User: The target is the addiction module antitoxin RelB from the Microgenomates group: MATKILFHREVEKDLKKLPKNIRERFFKRVKSIGQNPLSGIPLKGEFEGSRKVRLGDYRIVYQFSAKKKLALVYRIESRQGVYKK

The starting nanobody is: EVQLQASGGGLVQAGGSLRLSCAASGRISSTATMAWFRQAPGKEREFVTAINLNRGSTSYTDSVKGRFTISRDNAKNTVYLEMNSLKPEDTAVYYCATSDFAFPDGLTHTEAYDYWGQGTQVTVSS

Predicted starting complex, target first:
Amino acid sequence: MATKILFHREVEKDLKKLPKNIRERFFKRVKSIGQNPLSGIPLKGEFEGSRKVRLGDYRIVYQFSAKKKLALVYRIESRQGVYKK
Amino acid sequence: EVQLQASGGGLVQAGGSLRLSCAASGRISSTATMAWFRQAPGKEREFVTAINLNRGSTSYTDSVKGRFTISRDNAKNTVYLEMNSLKPEDTAVYYCATSDFAFPDGLTHTEAYDYWGQGTQVTVSS
Repeated sequence: MATKILFHREVEKDLKKLPKNIRERFFKRVKSIGQNPLSGIPLKGEFEGSRKVRLGDYRIVYQFSAKKKLALVYRIESRQGVYKK
Repeated sequence: EVQLQASGGGLVQAGGSLRLSCAASGRISSTATMAWFRQAPGKEREFVTAINLNRGSTSYTDSVKGRFTISRDNAKNTVYLEMNSLKPEDTAVYYCATSDFAFPDGLTHTEAYDYWGQGTQVTVSS
């Protein structure tokens, strides 16, 4: 069974602000996360338990539970730090 | 395999306070987050607050910020919800739940939680 992907409401808001081509690439990358959720780089510190993957000038931050077959995408982060709003 | 017992509900006048408890037992070693949800009559169960059991980081829904406080006592495997300045719209059955997801910010989907308590009724009269 494929991994289900859920999005935090802040990610949904942030996606609306991105150019359409970046949004399309985001969804393709998220599909790849669903196919291989352990491929993301584990994070440490306050984000321990999370993983990140690159999307051009951004990073996608998510949590994954193999038991639930569920990934929760909760942040889109710029490569220079916290995503600008 | 995790049992949750929520307690501390009751009837209180608007502006009053209550303290809810959620005690966890069983195989709790993979539990990273505990949360409170609530369900008012005729409505869907909604997220209230969550806490990471190891780091203590928290998340709150906007309507309760500044009025509700979640805390933990890991020695007793218990979390608490201190509810102050209660309003009639806080009337609901309050449920606690556990998750192996460690980051409480954004854990608002019921699908992210593994085990649920029976709930405790909170009624706030005007």

Where does it sit?

Expert: It lies across target strands carrying K4, L6, Q63 to S65, L70, L72 and Y74, and reaches loops carrying H8, E46 to E48, K67 and K68. CDR3 makes nearly all the contacts. Nothing here is measured: structures and outcomes alike are computed predictions. Numbering is sequential along each chain and follows no antibody scheme.

User: What do A102T and F103L in CDR3 do?

Expert: This variant scores far above the start. T102 keeps alanine's backbone hydrogen bond to target Q63, and adds bonds to Q63 and the E48 backbone. L103 packs against target F47, Q63 and Y74 as phenylalanine does, but its backbone bond moves from Q63 to Y74. Binder F101 also reaches target L72. Threonine's hydroxyl plausibly suits this polar spot, though neither edit is tested alone. Both carry forward.

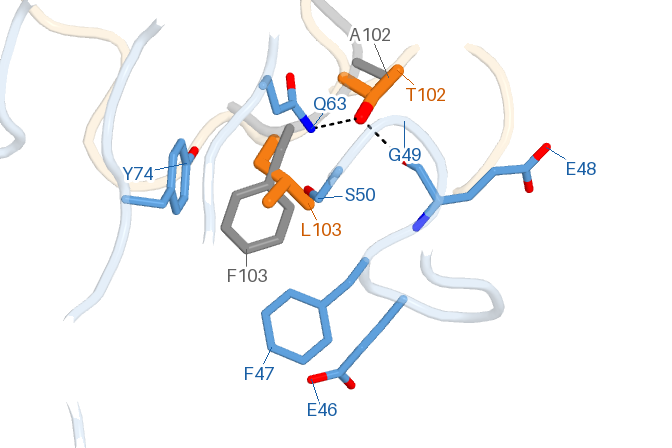
A102T and F103L near target F47, E48, Q63 and Y74, with old side chains gray, new ones orange and target residues blue. Throughout, dashed lines are the polar contacts of just the one model drawn; the text follows the consensus of the predictions, so the two can differ.

User: What about adding A32Y, G106V and A112S?

Expert: The result scores above the best design so far. In CDR3, G106 only grazes the target, whereas valine rests against its H8 and Y74. S112 makes only glancing contact, like alanine, and CDR1 position 32 has no stable partner either way. Binder L103 loses target F47. Valine's nonpolar contact with the rings is a likely contributor, but the credit cannot be divided. All three edits stay.

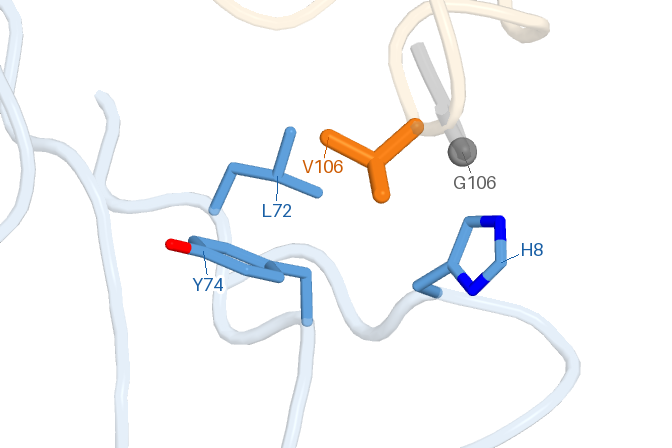
G106V beside target H8, L72 and Y74.

User: And H109M with D114S, further along CDR3?

Expert: That pair scores far below the best design so far and is dropped. Beforehand, H109 lies against target L6, and D114 forms salt bridges with target K67 and K68. The variant cannot be placed reliably, so its contacts are unknown. Losing a negative charge beside the lysines could matter, as could losing the histidine ring.

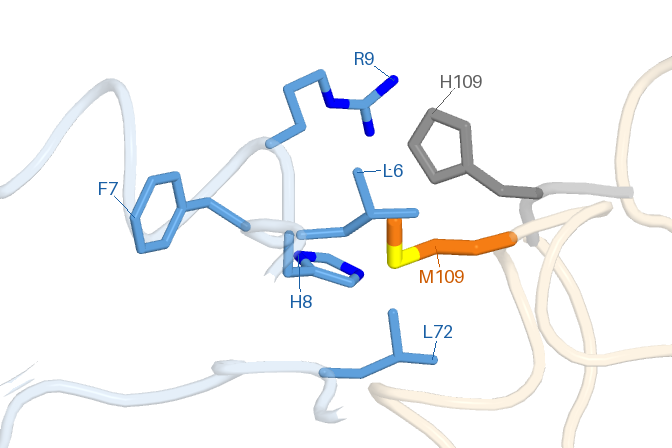
H109M with target L6, H8 and L72.

User: How do V106T and S112A fare?

Expert: They score below the best design so far, so V106 and S112 remain. T106 holds target Y74 but loses H8, while position 112 still only skims the surface. Binder D105 gains a backbone bond to target H8, and binder L103 loses its packing with target Q63. Threonine swaps one of valine's methyls for a hydroxyl, which may suit the rings less, though S112A could also contribute.

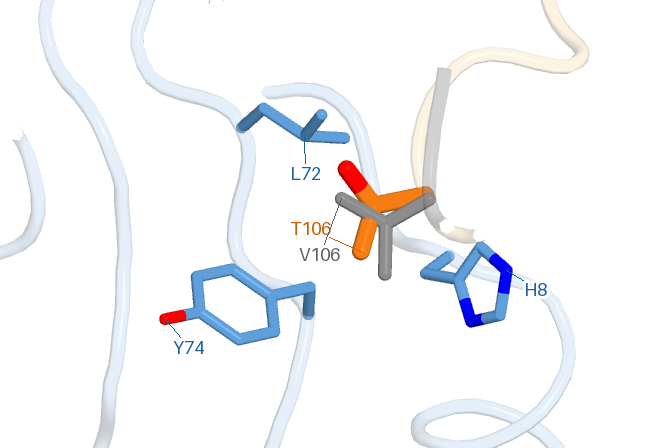
V106T near target H8, L72 and Y74.

User: What happens with F101Y and L103F?

Expert: The variant lands far below the best design so far, and neither edit is kept. F101 normally nestles among target Q63, F64, S65, K68, L70 and L72, with L103 against target Q63 and Y74. No dependable arrangement emerges after the edits. Tyrosine's hydroxyl may be hard to accommodate, while phenylalanine at 103 is at least compatible with the starting interface.

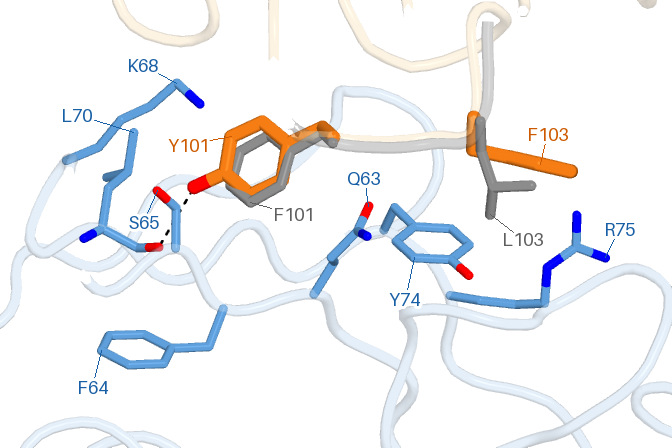
F101Y and L103F among target Q63, F64, S65, L70 and Y74.

User: What about S30T in CDR1, with D100E and L107D in CDR3?

Expert: Together they score far below the best design so far and are discarded. E100 retains aspartate's hydrogen bond to target S65 but loses the salt bridge to K68. D107 presses on target L72, which leucine only brushes, and T30 loses serine's faint contact with target K67. Binder R55 and V106 lose target E46 and H8, respectively. The missing bridge and a charge against a hydrophobic side chain are both plausible costs.

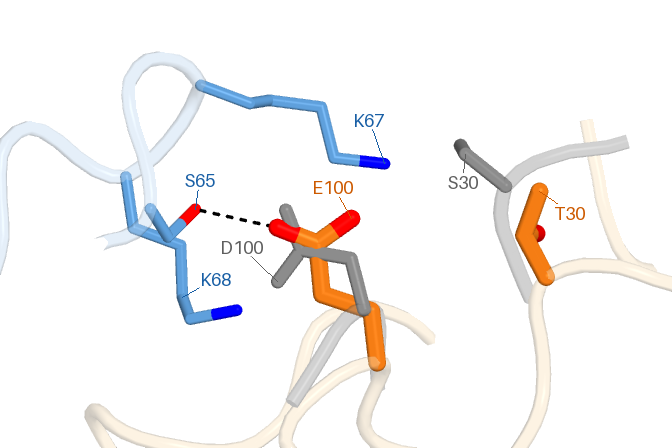
D100E and S30T with target S65, K67 and K68.

User: And S30I alone?

Expert: It scores below the best design so far, so S30 stays. Serine and the bulkier, nonpolar isoleucine both just graze target K67, and the contacts do not explain the drop.

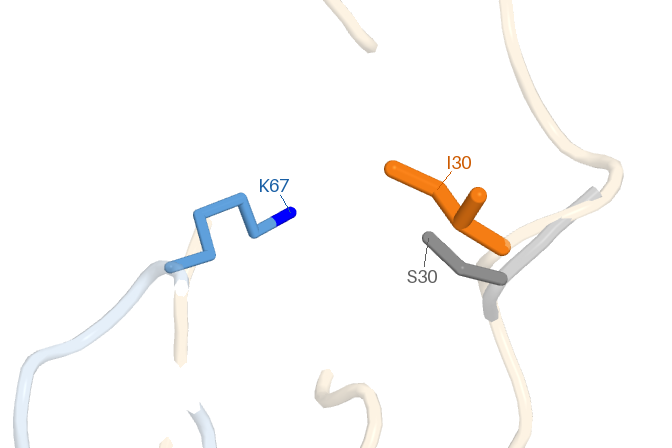
S30I beside target K67.

User: How does the combination of R55E, D100S and Y113F do?

Expert: It falls far below the best design so far and is set aside. Before the edits, R55 in CDR2 rests on target E46, D100 bonds with target S65 and K68, and Y113 skims that lysine. The variant's placement is uncertain. E55 could repel target E46, and serine cannot form a salt bridge, so poorer charge matching is a reasonable guess.

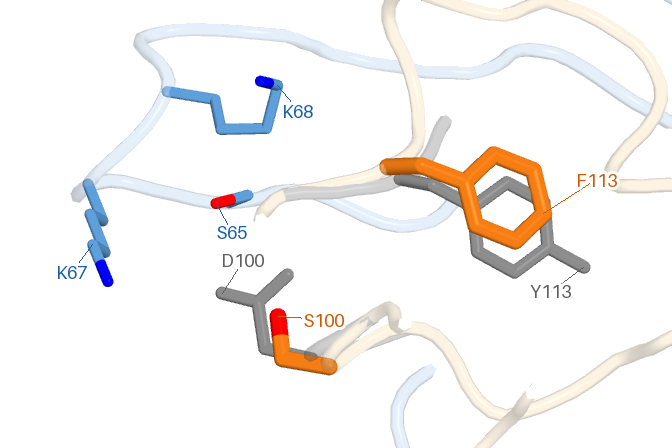
D100S and Y113F near target S65, K67 and K68.

User: What do L103H and S112M give?

Expert: A score far below the best design so far, so neither carries forward. Where leucine packs against target Q63 and Y74, H103 hydrogen bonds to both and packs with F47 and Y74. M112 turns serine's light touch into packing on target L6 and L72, and binder R55 gains a bond to the target G45 backbone. These added contacts do not explain the decline. Burying polar histidine or fitting long methionine might cost more than it returns.

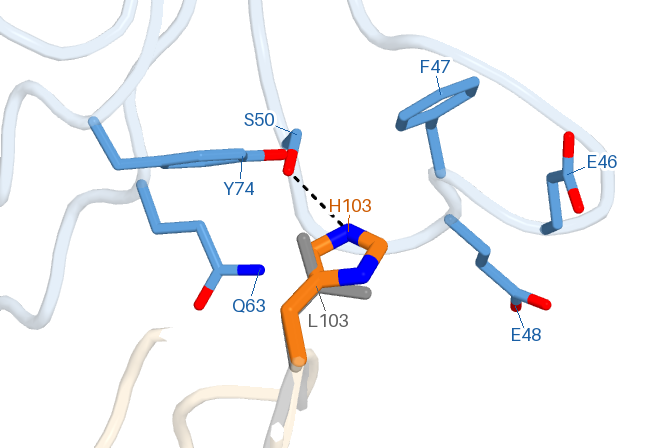
L103H with target F47, Q63 and Y74.

User: What about F101L, V106A and S112A?

Expert: This variant scores far below the best design so far and is dropped. L101 keeps target Q63 and S65 but gives up F64, K68, L70 and L72. A106 keeps target Y74 without H8, and A112 remains peripheral. Binder R55 and D105 gain hydrogen bonds to target G45 and H8, respectively. Every edit shrinks a side chain, and the lost packing probably outweighs those bonds.

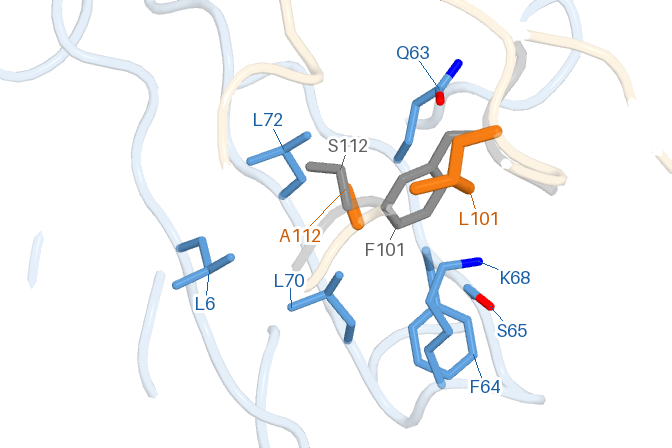
F101L and S112A near target Q63, S65, K68, L70 and L72.

User: And D100E, F101Y and L103I?

Expert: They come in far below the best design so far, which stands. The original residues span the target from Q63 and S65 to K68, L72 and Y74; their replacements yield no trustworthy pose. Each edit is chemically conservative, but a longer acid, an extra hydroxyl and shifted branching may together disturb a close fit.

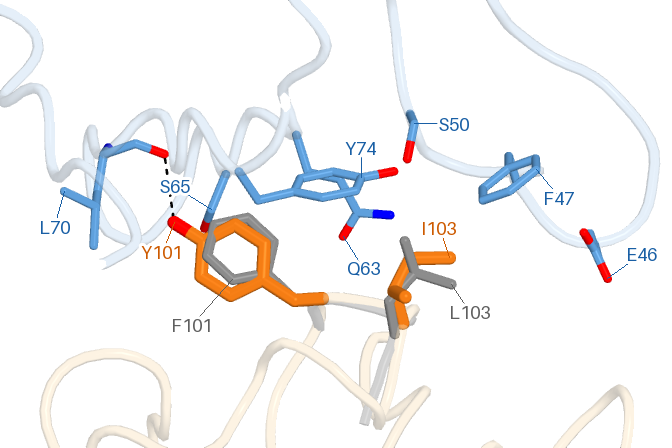
F101Y and L103I with target F47, Q63, S65, L70 and Y74.

User: What follows from D100P, L103P and S112N?

Expert: The score is far below the best design so far, and none is retained. The edits replace D100, partner to target S65 and K68, L103, against target Q63 and Y74, and the lightly engaged S112. New contacts cannot be assigned with confidence. Proline restricts the backbone and lacks an amide hydrogen, so it may distort CDR3 where it runs along the target.

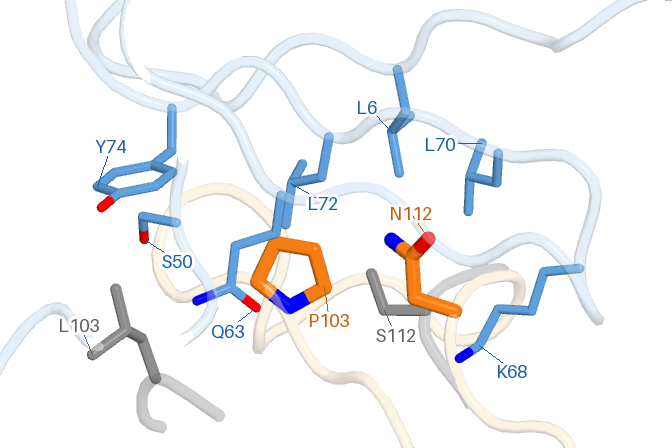
L103P and S112N, laid onto the earlier design's pose, near target L6, Q63, L72 and Y74.

User: What does F101Q do by itself?

Expert: It scores far below the best design so far. Glutamine packs with target Q63 and S65 and bonds to the Q63 backbone, but loses F64, K68, L70 and L72. Binder L103 picks up target F47, and binder V106 picks up target L72. A polar side chain apparently cannot replace the ring's broad nonpolar contact, so F101 stays.

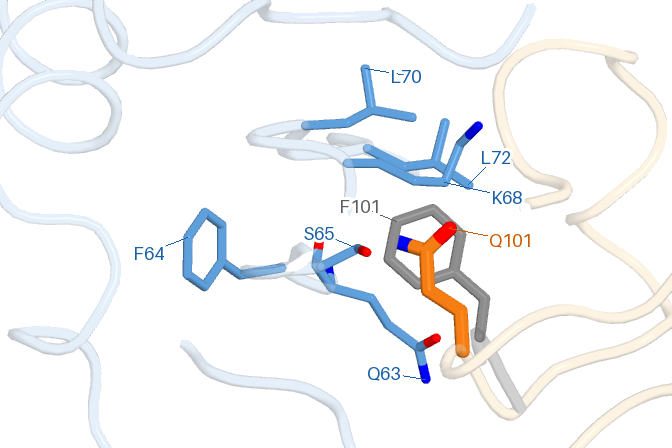
F101Q among target Q63, F64, S65, K68, L70 and L72.

User: And F101M?

Expert: Methionine also scores far below the best design so far and is not kept. Of phenylalanine's target partners it holds only S65 and L70, while binder L103 and V106 again gain target F47 and L72. Hydrophobicity alone seems insufficient here; the flat, rigid shape of the ring probably matters too.

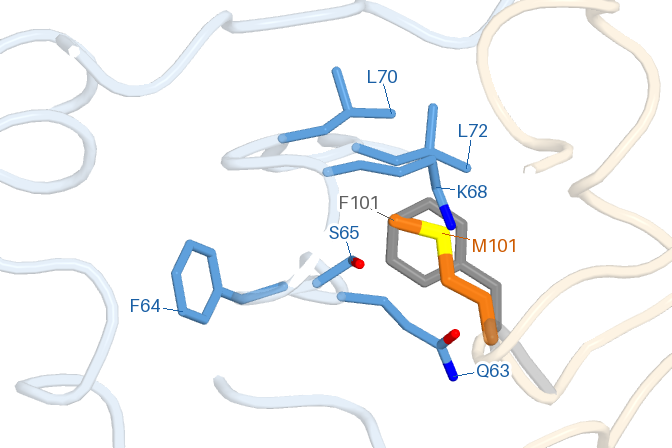
F101M among target Q63, F64, S65, K68, L70 and L72.

User: How about S99D, T102H and E111W in CDR3?

Expert: That set ranks far below the best design so far and is discarded. Beforehand, S99 grazes target K68, T102 bonds to target E48 and Q63, and E111 bridges to target K4 while resting on L6. The variant has no clear placement. Bulky rings may disrupt both the threonine's hydrogen bonds and the charge pair, but their effects cannot be separated.

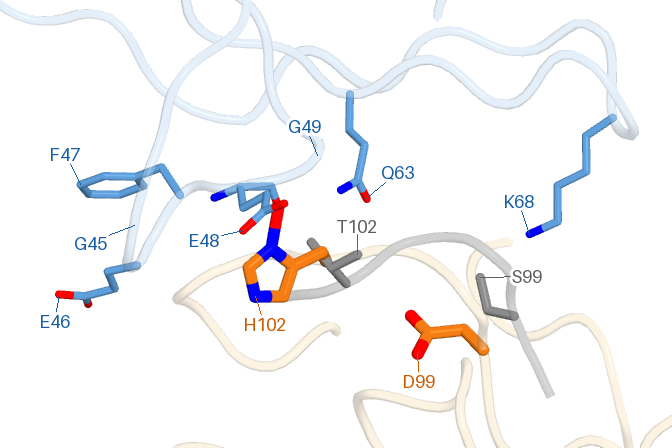
T102H and S99D near target E48, Q63 and K68.

User: What does S112T do?

Expert: It scores above the best design so far and is kept. Serine only brushes target L6, K68, L70 and L72, whereas threonine packs against L72. Its extra methyl probably fills a small gap. Methionine reaches that leucine too, in a variant that scores far lower, but it is longer and comes paired with L103H.

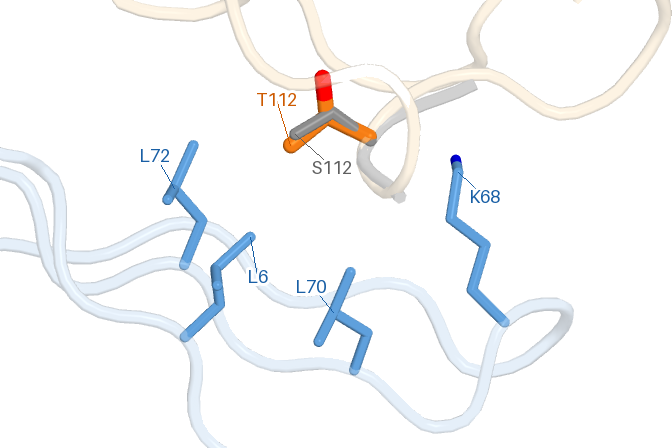
S112T beside target L6, K68, L70 and L72.

User: Which design is best overall?

Expert: The S112T variant, which scores far above the start and has a confidently predicted interface. Relative to the start, it carries A32Y, A102T, F103L, G106V and A112T.

Its sequence is: EVQLQASGGGLVQAGGSLRLSCAASGRISSTYTMAWFRQAPGKEREFVTAINLNRGSTSYTDSVKGRFTISRDNAKNTVYLEMNSLKPEDTAVYYCATSDFTLPDVLTHTETYDYWGQGTQVTVSS

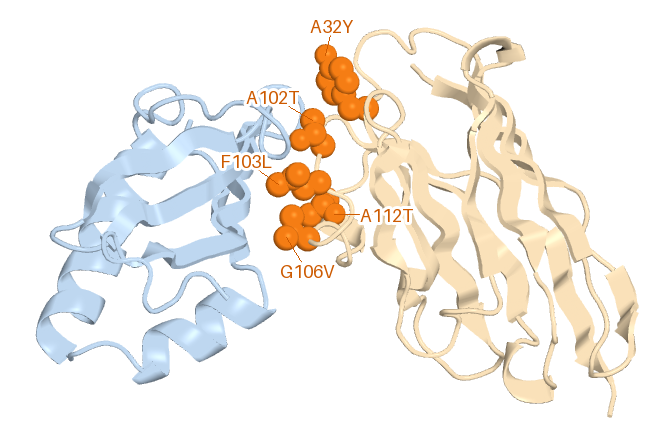
The whole final complex, with the target pale blue, the binder pale orange and side chains that differ from the start as orange spheres.

User: What does this target want from a binder?

Expert: The predictions favor a CDR3 fitted closely to the target's strands. Single edits give the clearest evidence: phenylalanine at 101, spanning target Q63, F64, L70 and L72, and threonine at 112 against target L72. Combined edits support a small hydrogen bonding residue at 102 for target E48 and Q63, leucine at 103 against target F47, Q63 and Y74, and valine at 106 against target H8 and Y74.

Around this core, the favored designs pair binder acids with target lysines: D100 with K68, E111 with K4, and D114 with K67 and K68. They also keep binder H109 on target L6 and binder R55 on target E46.

The predictions disfavor replacing F101 or putting isoleucine at 30. Less certainly, since those edits come in groups, they disfavor removing or lengthening the acids, adding prolines to CDR3 and placing a charge against target L72. Extra hydrogen bonds alone do not ensure better predicted binding, particularly when packing is lost.